Biochemist: A glutamate sits among hydrophobic side chains at this site on a DUF2141 domain-containing protein from an unclassified Bacteroides. The target, possibly one domain of that protein, is: MSGQSATLTIEITKIRFEKGWIRLGLYNHPDQFPVNPSRTYDFRKTSLKDGMMEIILDDILPGTYAISLLDDVNGNDQMDYKLVKIPGEGFGFSNNIKPGLKHPPYDQCSFLIPEGQYRIRIEMQYFGKKT

The starting nanobody is: QVQLVESGGGLVQAGGSLRLSCAASGSISSALRMGWYRQAPGKQRELVAAISIMGLTRYADSVKGRFTLSRDNAKNTVYLQMNSLKPEDTAVYYCNVLFGDEYWGQGTQVTVSS

The predicted pose of the binder on its target:
């Protein structure tokens, strides 16, 4: 039974801030989305190219999932922007669903990860800050 | 549309404590971000504390170790426990919730006397 594995490559685009971390939540249950993932991963932003970075997740069981992303610009311990109104904070959701009055629903964000190599693209979206 | 109602503000002596509450008219269990901002007279509004999805929390440097943000999803309420209060904490405190659209409360005054 050891041949059932997936590798998911996630291309994240439109990242506005070069500092900090991307937190990725991987969800396989609708009741958890988008707040409490089944797995959580943190990736330091080290090599952005035109607002783009790539994340690779190995050892995924094939199946239906949803993803939420958070652009954690300053990390948990530090705020560098005390002279600005409200800092930009970025969120991304699989299938690029844009939340409005409500959080993005799991059914609209879910997608199938097949066995083997699979690639998706998620655009970062920024909320709560005006230019 | 979500309505937010703050309570728990008031006058307190330096070194004292207050607990702010923000009751939401709808579920907050799926909010992308929720927290508290404050604005003192003549100053810009600043972040005090926020919690985002996946358990990420942020605190302004000036309040770390003294303020604790929490939530009770069953009551649709966000709390800010403020300990060791200083006169510099005097401000109007605003609750904020982000679903995609952003919602603000009307604010509650906190006054810390020396």
């Amino acid at each position: 039974m050891s041949g059932q594995s997936a590798t998911l490559t996630i291309e994240i685009t439109k990242i506005r801030f070069e500092k900090g971390w991307i937190r990725l939540g991987l969800y396989n249950h609708p009741d958890q989305f988008p707040v409490n993932p089944s797995r959580t991963y943190d990736f330091r932003k080290t090599s952005l190219k035109d607002g783009m970075m790539e994340i690779i997740l190995d050892d995924i069981l094939p199946g239906t999932y949803a993803i939420s992303l958070l652009d954690d610009v300053n990390g948990n311990d530090q705020m560098d922007y005390k002279l600005v109104k409200i800092p930009g904070e970025g969120f991304g959701f699989s299938n690029n669903i844009k939340p409005g009055l409500k959080h993005p629903p799991y059914d609209q964000c879910s997608f199938l990860i097949p066995e083997g190599q699979y690639r998706i693209r998620i655009e970062m979206q920024y909320f709560g800050k005006k230019t | 549309q979500v309505q937010l109602v703050e309570s728990g503000g008031g006058l307190v002596q330096a070194g004292g404590s207050l607990r702010l509450s923000c009751a939401a008219s709808g579920s907050i269990s799926s909010a992308l971000r929720m927290g508290w901002y404050r604005q003192a007279p003549g100053k810009q509004r600043e972040l005090v504390a926020a919690i985002s999805i996946m358990g990420l929390t942020r605190y302004a440097d000036s309040v770390k170790g003294r303020f604790t943000l929490s939530r009770d999803n069953a009551k649709n309420t966000v709390y800010l426990q403020m300990n060791s209060l200083k006169p510099e904490d005097t401000a109007v405190y605003y609750c904020n919730v982000l679903f995609g659209d952003e919602y603000w409360g009307q604010g509650t005054q906190v006054t810390v006397s020396s």

Numbering is sequential along each chain, not by an antibody scheme. How do the two meet?

Structural biologist: All structures and binding changes here are computed, not measured, with a structure prediction model scoring each variant's interface. That glutamate, target Glu89, forms salt bridges with binder Arg33 and Arg58 and a hydrogen bond with binder Ser52. Binder Leu32, Ile53 and Leu98 gather around target Phe91, while CDR3 lies against the loop carrying target Gly100.

Biochemist: What does p.Ser29Leu+p.Gly100Asp do?

Structural biologist: The modelled interface deteriorates. In CDR1, Leu29 rests on target Val35, which serine only grazes. In CDR3, Asp100 contacts target Gly100 and Leu101 but loses the binder glycine's backbone hydrogen bond to target Gly100. The nanobody shifts, and this variant cannot separate the two effects.

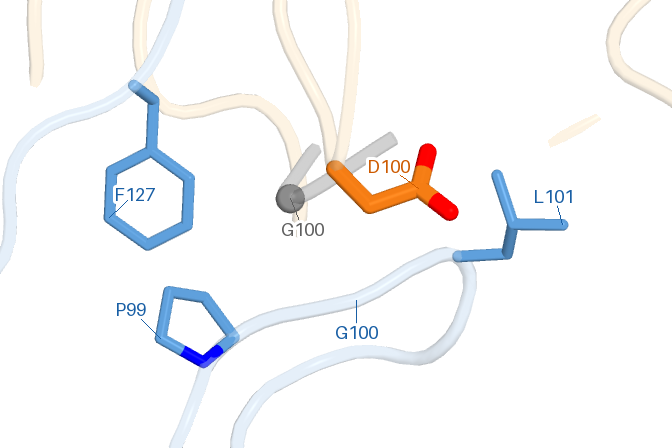
Binder p.Gly100Asp near target Gly100 and Leu101, with the old side chain gray, the new one orange and target residues blue. In every panel, a dashed line is a polar contact in that particular model; the text goes by what most predictions agree on, which may be fewer bonds.

Biochemist: And p.Ser52Leu+p.Tyr103Phe?

Structural biologist: That is a predicted gain, and it becomes the parent sequence. CDR2 position 52 trades its hydrogen bond to target Glu89 for packing against target Leu70, Glu89 and Phe91. In CDR3, Phe103 settles on target Leu101, which tyrosine hardly reaches. Both mutations remove a hydroxyl near nonpolar surface, and either could be responsible.

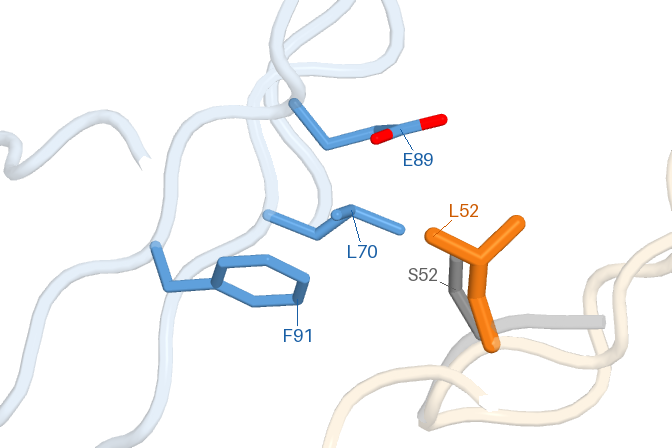
Binder p.Ser52Leu with target Leu70, Glu89 and Phe91.

Biochemist: How does p.Leu32Ser fare on that parent?

Structural biologist: It is predicted to bind far worse. Leu32 in CDR1 lies against target Phe91 and Phe93, both on strands, and with serine the nanobody cannot be placed reliably. A small polar group probably covers those rings poorly.

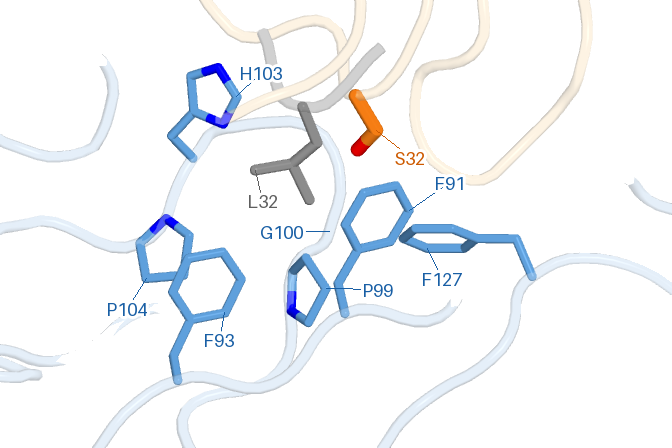
Binder p.Leu32Ser with target Phe91, Phe93 and their neighbors.

Biochemist: What about p.Leu32Asn+p.Leu98Gln?

Structural biologist: A large predicted loss. Binder position 32 keeps target Phe91 but loses Phe93, while binder position 98 keeps target Phe127 but loses Phe91. These amides are close to leucine in size, so polarity is the likely problem, though their shares are unknown.

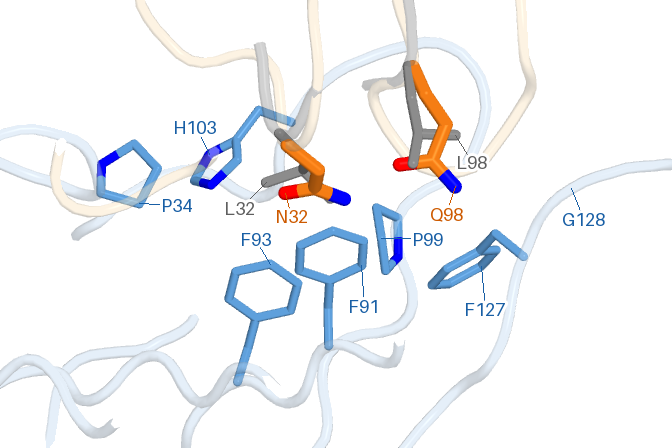
Binder p.Leu32Asn+p.Leu98Gln with target Phe91, Phe93 and Phe127.

Biochemist: And p.Glu102Ile, in CDR3?

Structural biologist: It is inferior by the score. The glutamate only brushes target Gly128, and isoleucine only brushes target Phe127 and Gly128. Binder Trp104 even gains contact with target Ile86, so the contacts do not explain the decline.

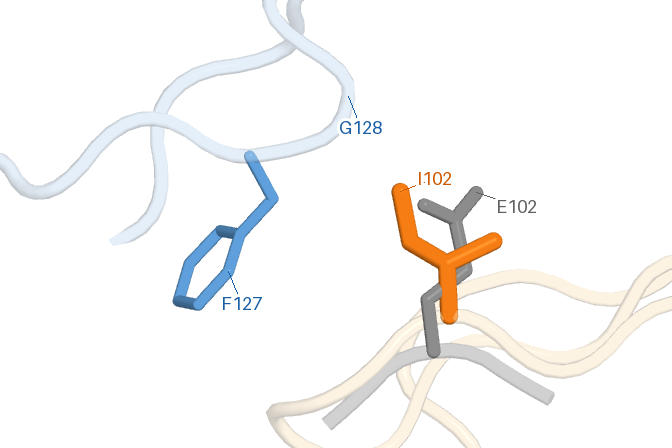
Binder p.Glu102Ile beside target Phe127 and Gly128.

Biochemist: What happens with p.Ser30Ile+p.Met54Val?

Structural biologist: The modelled interface deteriorates sharply. Binder Ile30 adds target Pro34 and Val35 to the existing His103 contact. In CDR2, however, Met54 reaches target Arg23, Pro37, Leu69 and Leu70, and valine retains only Arg23 of these, adding Ser68 as the nanobody moves. A short, branched side chain may lack the reach, but neither mutation is isolated.

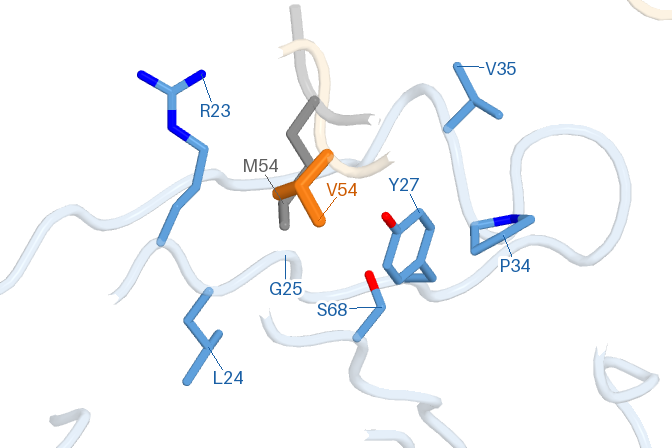
Binder p.Met54Val with target Arg23, Pro34, Val35 and Ser68.

Biochemist: How about p.Glu102Arg?

Structural biologist: It is predicted to impair binding greatly. Arginine skims target Leu101 instead of Gly128, and the nanobody repositions, parting binder Ser30 from target His103 and binder Ile53 from target Val35. Since isoleucine also loses ground, the negative charge may matter, although no direct contact shows why.

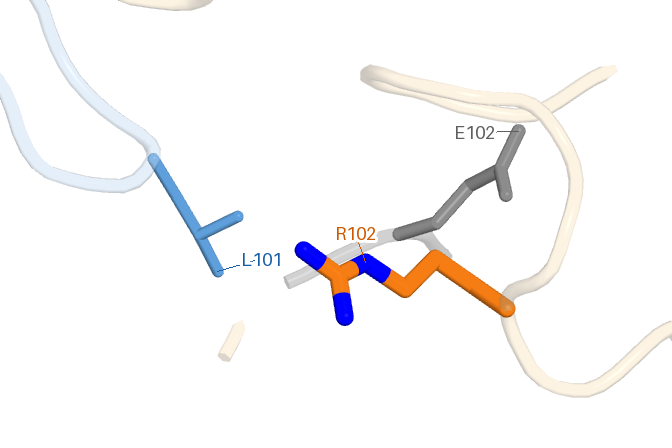
Binder p.Glu102Arg near target Leu101, with the old binder laid onto the new pose.

Biochemist: What does p.Arg58Asp give?

Structural biologist: A predicted loss. In this parent, Arg58 of CDR2 forms a salt bridge with target Asp72. Aspartate gives that up and scarcely meets target Met79 and Tyr81, and the binding orientation changes. A short acid presumably cannot replace a long cation beside an acidic patch.

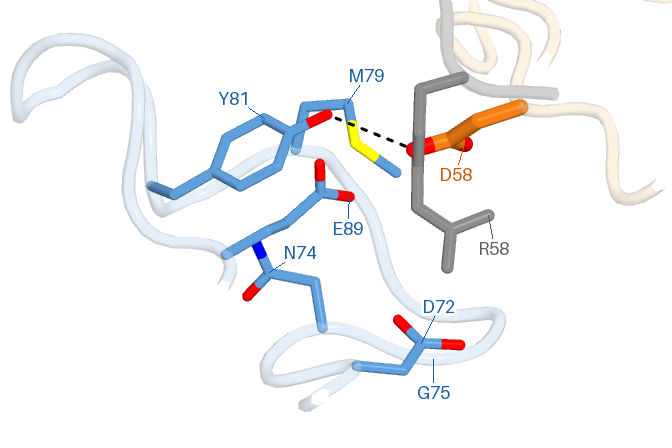
Binder p.Arg58Asp with target Asp72, Met79, Tyr81 and Glu89.

Biochemist: And p.Asp101His+p.Glu102Tyr?

Structural biologist: This variant is predicted to bind worse. Binder Asp101 makes a backbone hydrogen bond to target Gly100 and lies against target Leu101, whereas histidine finds no stable partner. Binder Tyr102 gains packing on target Phe127, but the nanobody shifts. The lost loop contact or the removal of two negative charges could account for it.

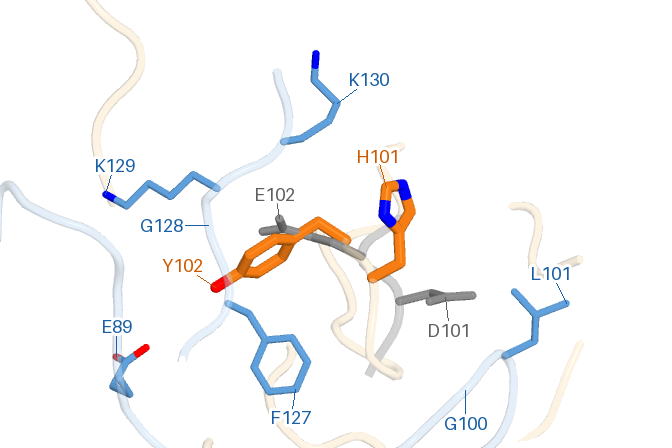
Binder p.Asp101His+p.Glu102Tyr with target Gly100, Leu101 and Phe127.

Biochemist: What about p.Ser30Gln?

Structural biologist: The modelled interface improves, and this becomes the parent sequence. Serine contacts only target His103. Glutamine keeps that contact, hydrogen-bonds to both His103 and the backbone of target Phe33, and leans on target Val35. Its length and amide apparently let CDR1 bridge two target loops.

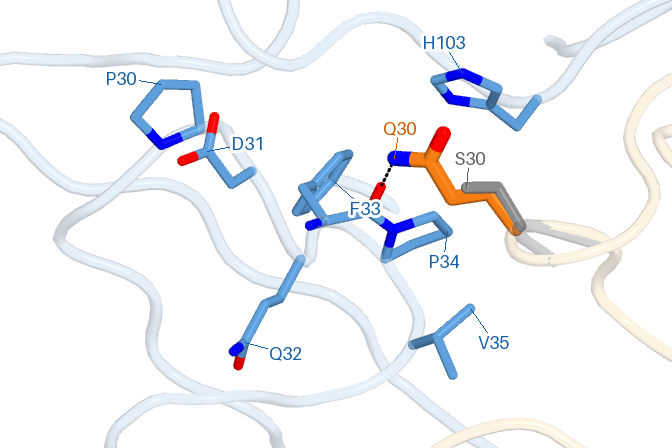
Binder p.Ser30Gln with target Phe33, Val35 and His103.

Biochemist: How does p.Ile53Arg+p.Phe103Tyr compare?

Structural biologist: It is far inferior by the score. Binder Ile53 sits against target Val35 and Phe91; arginine instead contacts target Leu70 and hydrogen-bonds to target Ser68 and the Leu69 backbone. Binder Tyr103 largely lets go of target Leu101, and binder Leu32 loses target Phe91. The new polar bonds seem not to repay the packing lost across the pair.

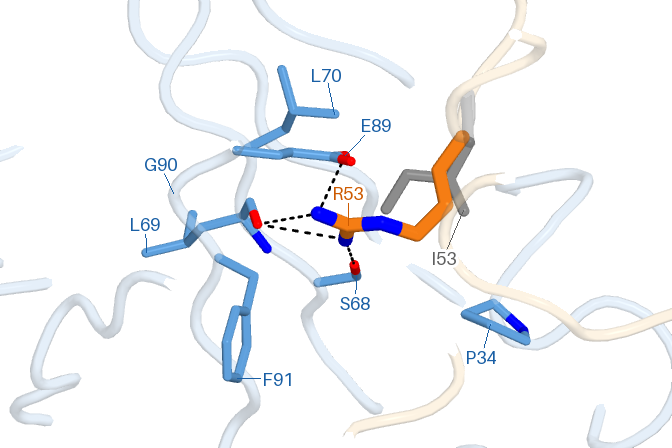
Binder p.Ile53Arg with target Ser68, Leu69, Leu70 and Phe91.

Biochemist: And p.Leu32Glu+p.Phe103Met?

Structural biologist: The predicted loss is large. The parent's Leu32 covers target Phe91 and Phe93, and its Phe103 covers target Leu101, but the variant has no trustworthy placement from which to read contacts. A charge against aromatic rings is a plausible cause, consistent with the other polar replacements at 32, though methionine may contribute.

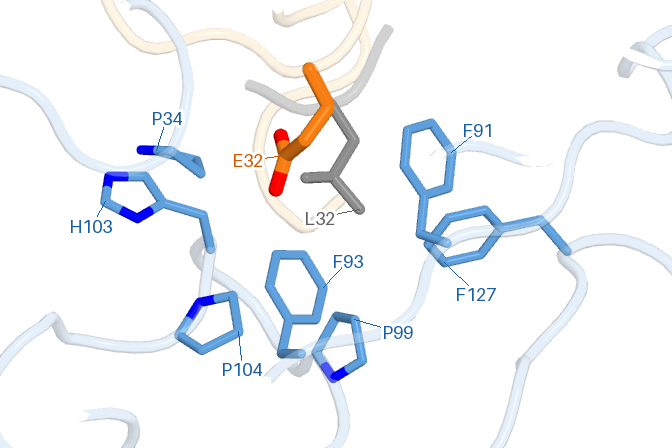
Binder p.Leu32Glu with target Phe91, Phe93 and nearby residues.

Biochemist: What does p.Gly100Asp do alone?

Structural biologist: It is predicted to bind much worse. The backbone hydrogen bond between binder Gly100 and target Gly100 gives way to packing against target Pro99 and Gly100. The nanobody moves, and binder Phe99 loses target His103. A side chain here may prevent the two backbones from pairing closely.

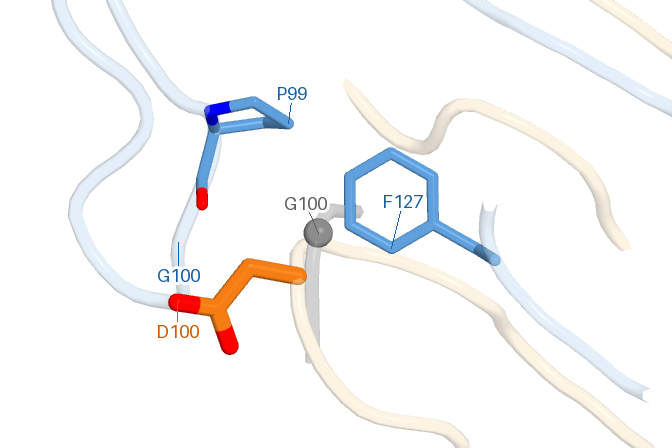
Binder p.Gly100Asp with target Pro99, Gly100 and Phe127.

Biochemist: And its neutral counterpart, p.Gly100Asn?

Structural biologist: The modelled interface again deteriorates greatly. Asparagine likewise meets target Pro99 and Gly100, with the backbone bond gone and the nanobody displaced. Charge alone therefore seems an insufficient explanation; glycine's small size or backbone freedom fits both replacements.

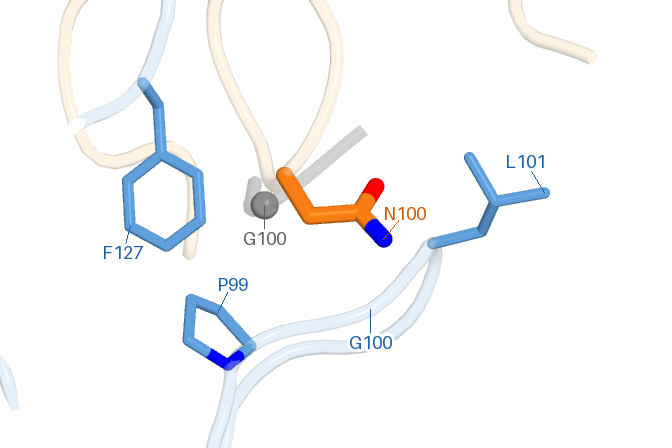
Binder p.Gly100Asn with target Pro99, Gly100, Leu101 and Phe127.

Biochemist: What about p.Asp101Asn next door?

Structural biologist: Predicted binding is essentially unchanged, and the parent sequence stays. Asparagine preserves the backbone hydrogen bond to target Gly100 and the packing against target Gly100 and Leu101. Shape appears to matter more here than charge.

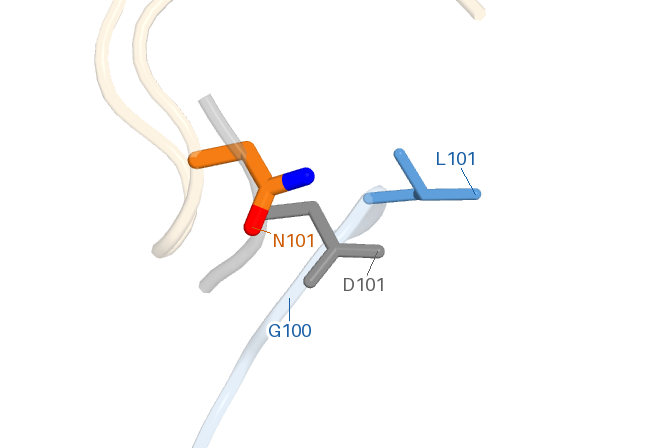
Binder p.Asp101Asn beside target Gly100 and Leu101.

Biochemist: How does p.Arg58Glu+p.Leu98Tyr fare?

Structural biologist: It is predicted to impair binding severely. Binder Glu58 loses the salt bridge and puts negative charge near target Asp72 and Glu89. Binder Tyr98 keeps leucine's contacts with target Phe91 and Phe127 and adds a hydrogen bond to the Phe127 backbone, while the nanobody shifts. An acid at 58 is suspect, given the aspartate result, but tyrosine's bulk may also cost something.

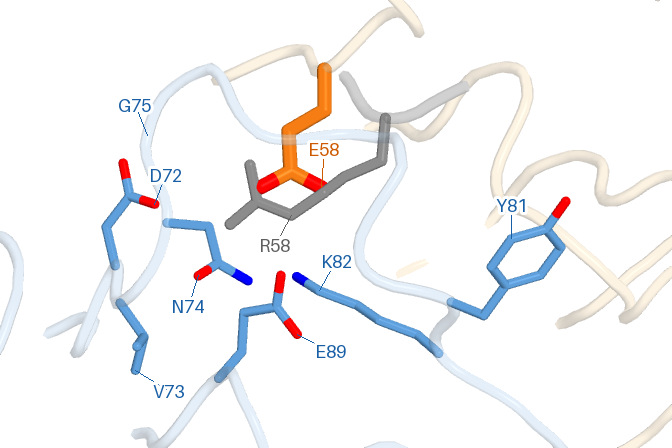
Binder p.Arg58Glu with target Asp72, Tyr81 and Glu89.

Biochemist: And p.Gln30Ser+p.Leu52Ser?

Structural biologist: That is a large predicted loss. Binder Ser30 retains packing on target His103 but none of glutamine's hydrogen bonds. Binder Ser52 again hydrogen-bonds to target Glu89, and binder Arg58 switches its salt bridge from target Asp72 back to Glu89. This agrees with the earlier benefit of Gln30, without isolating that of Leu52.

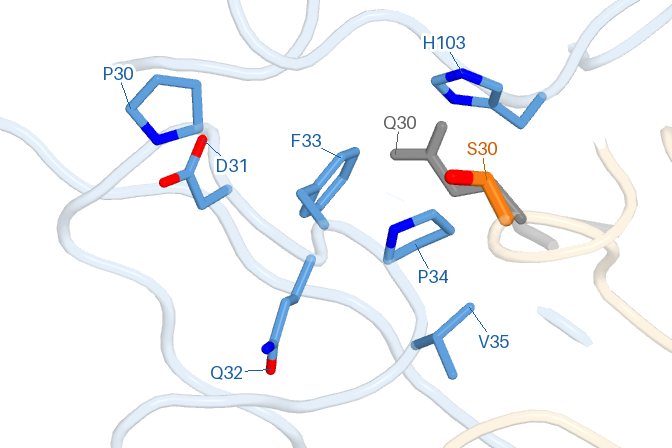
Binder p.Gln30Ser with target Phe33, Val35 and His103.

Biochemist: Which sequence comes out best overall?

Structural biologist: The one carrying p.Ser30Gln+p.Ser52Leu+p.Tyr103Phe, which has a confidently modelled interface and is predicted to bind far better than the start: QVQLVESGGGLVQAGGSLRLSCAASGSISQALRMGWYRQAPGKQRELVAAILIMGLTRYADSVKGRFTLSRDNAKNTVYLQMNSLKPEDTAVYYCNVLFGDEFWGQGTQVTVSS

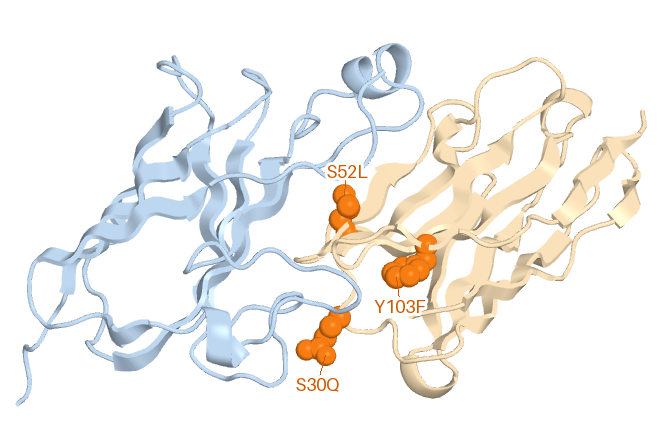
The final complex, with the target pale blue, the binder pale orange and the side chains that differ from the start as orange spheres.

Biochemist: So what does this target want from a binder?

Structural biologist: The predictions favor a hydrophobic center, with binder Leu32, Ile53 and Leu98 around target Phe91 and the long Met54 reaching toward target Leu69 and Leu70. Of these, only Leu32 is supported by a single mutation. Nonpolar Leu52 and Phe103 on the binder are favored as a pair.

Around that center, they favor glutamine at binder position 30 to bridge two loops, arginine at 58 facing the target's acids, and glycine at 100 for backbone pairing. Binder Arg33 keeps its salt bridge to target Glu89 but is never varied. Position 101 accepts aspartate or asparagine, and 102 does best as glutamate among the residues tried, for unclear reasons. The predictions argue against polar residues at 32, acids at 58, a side chain at 100 and arginine at 102.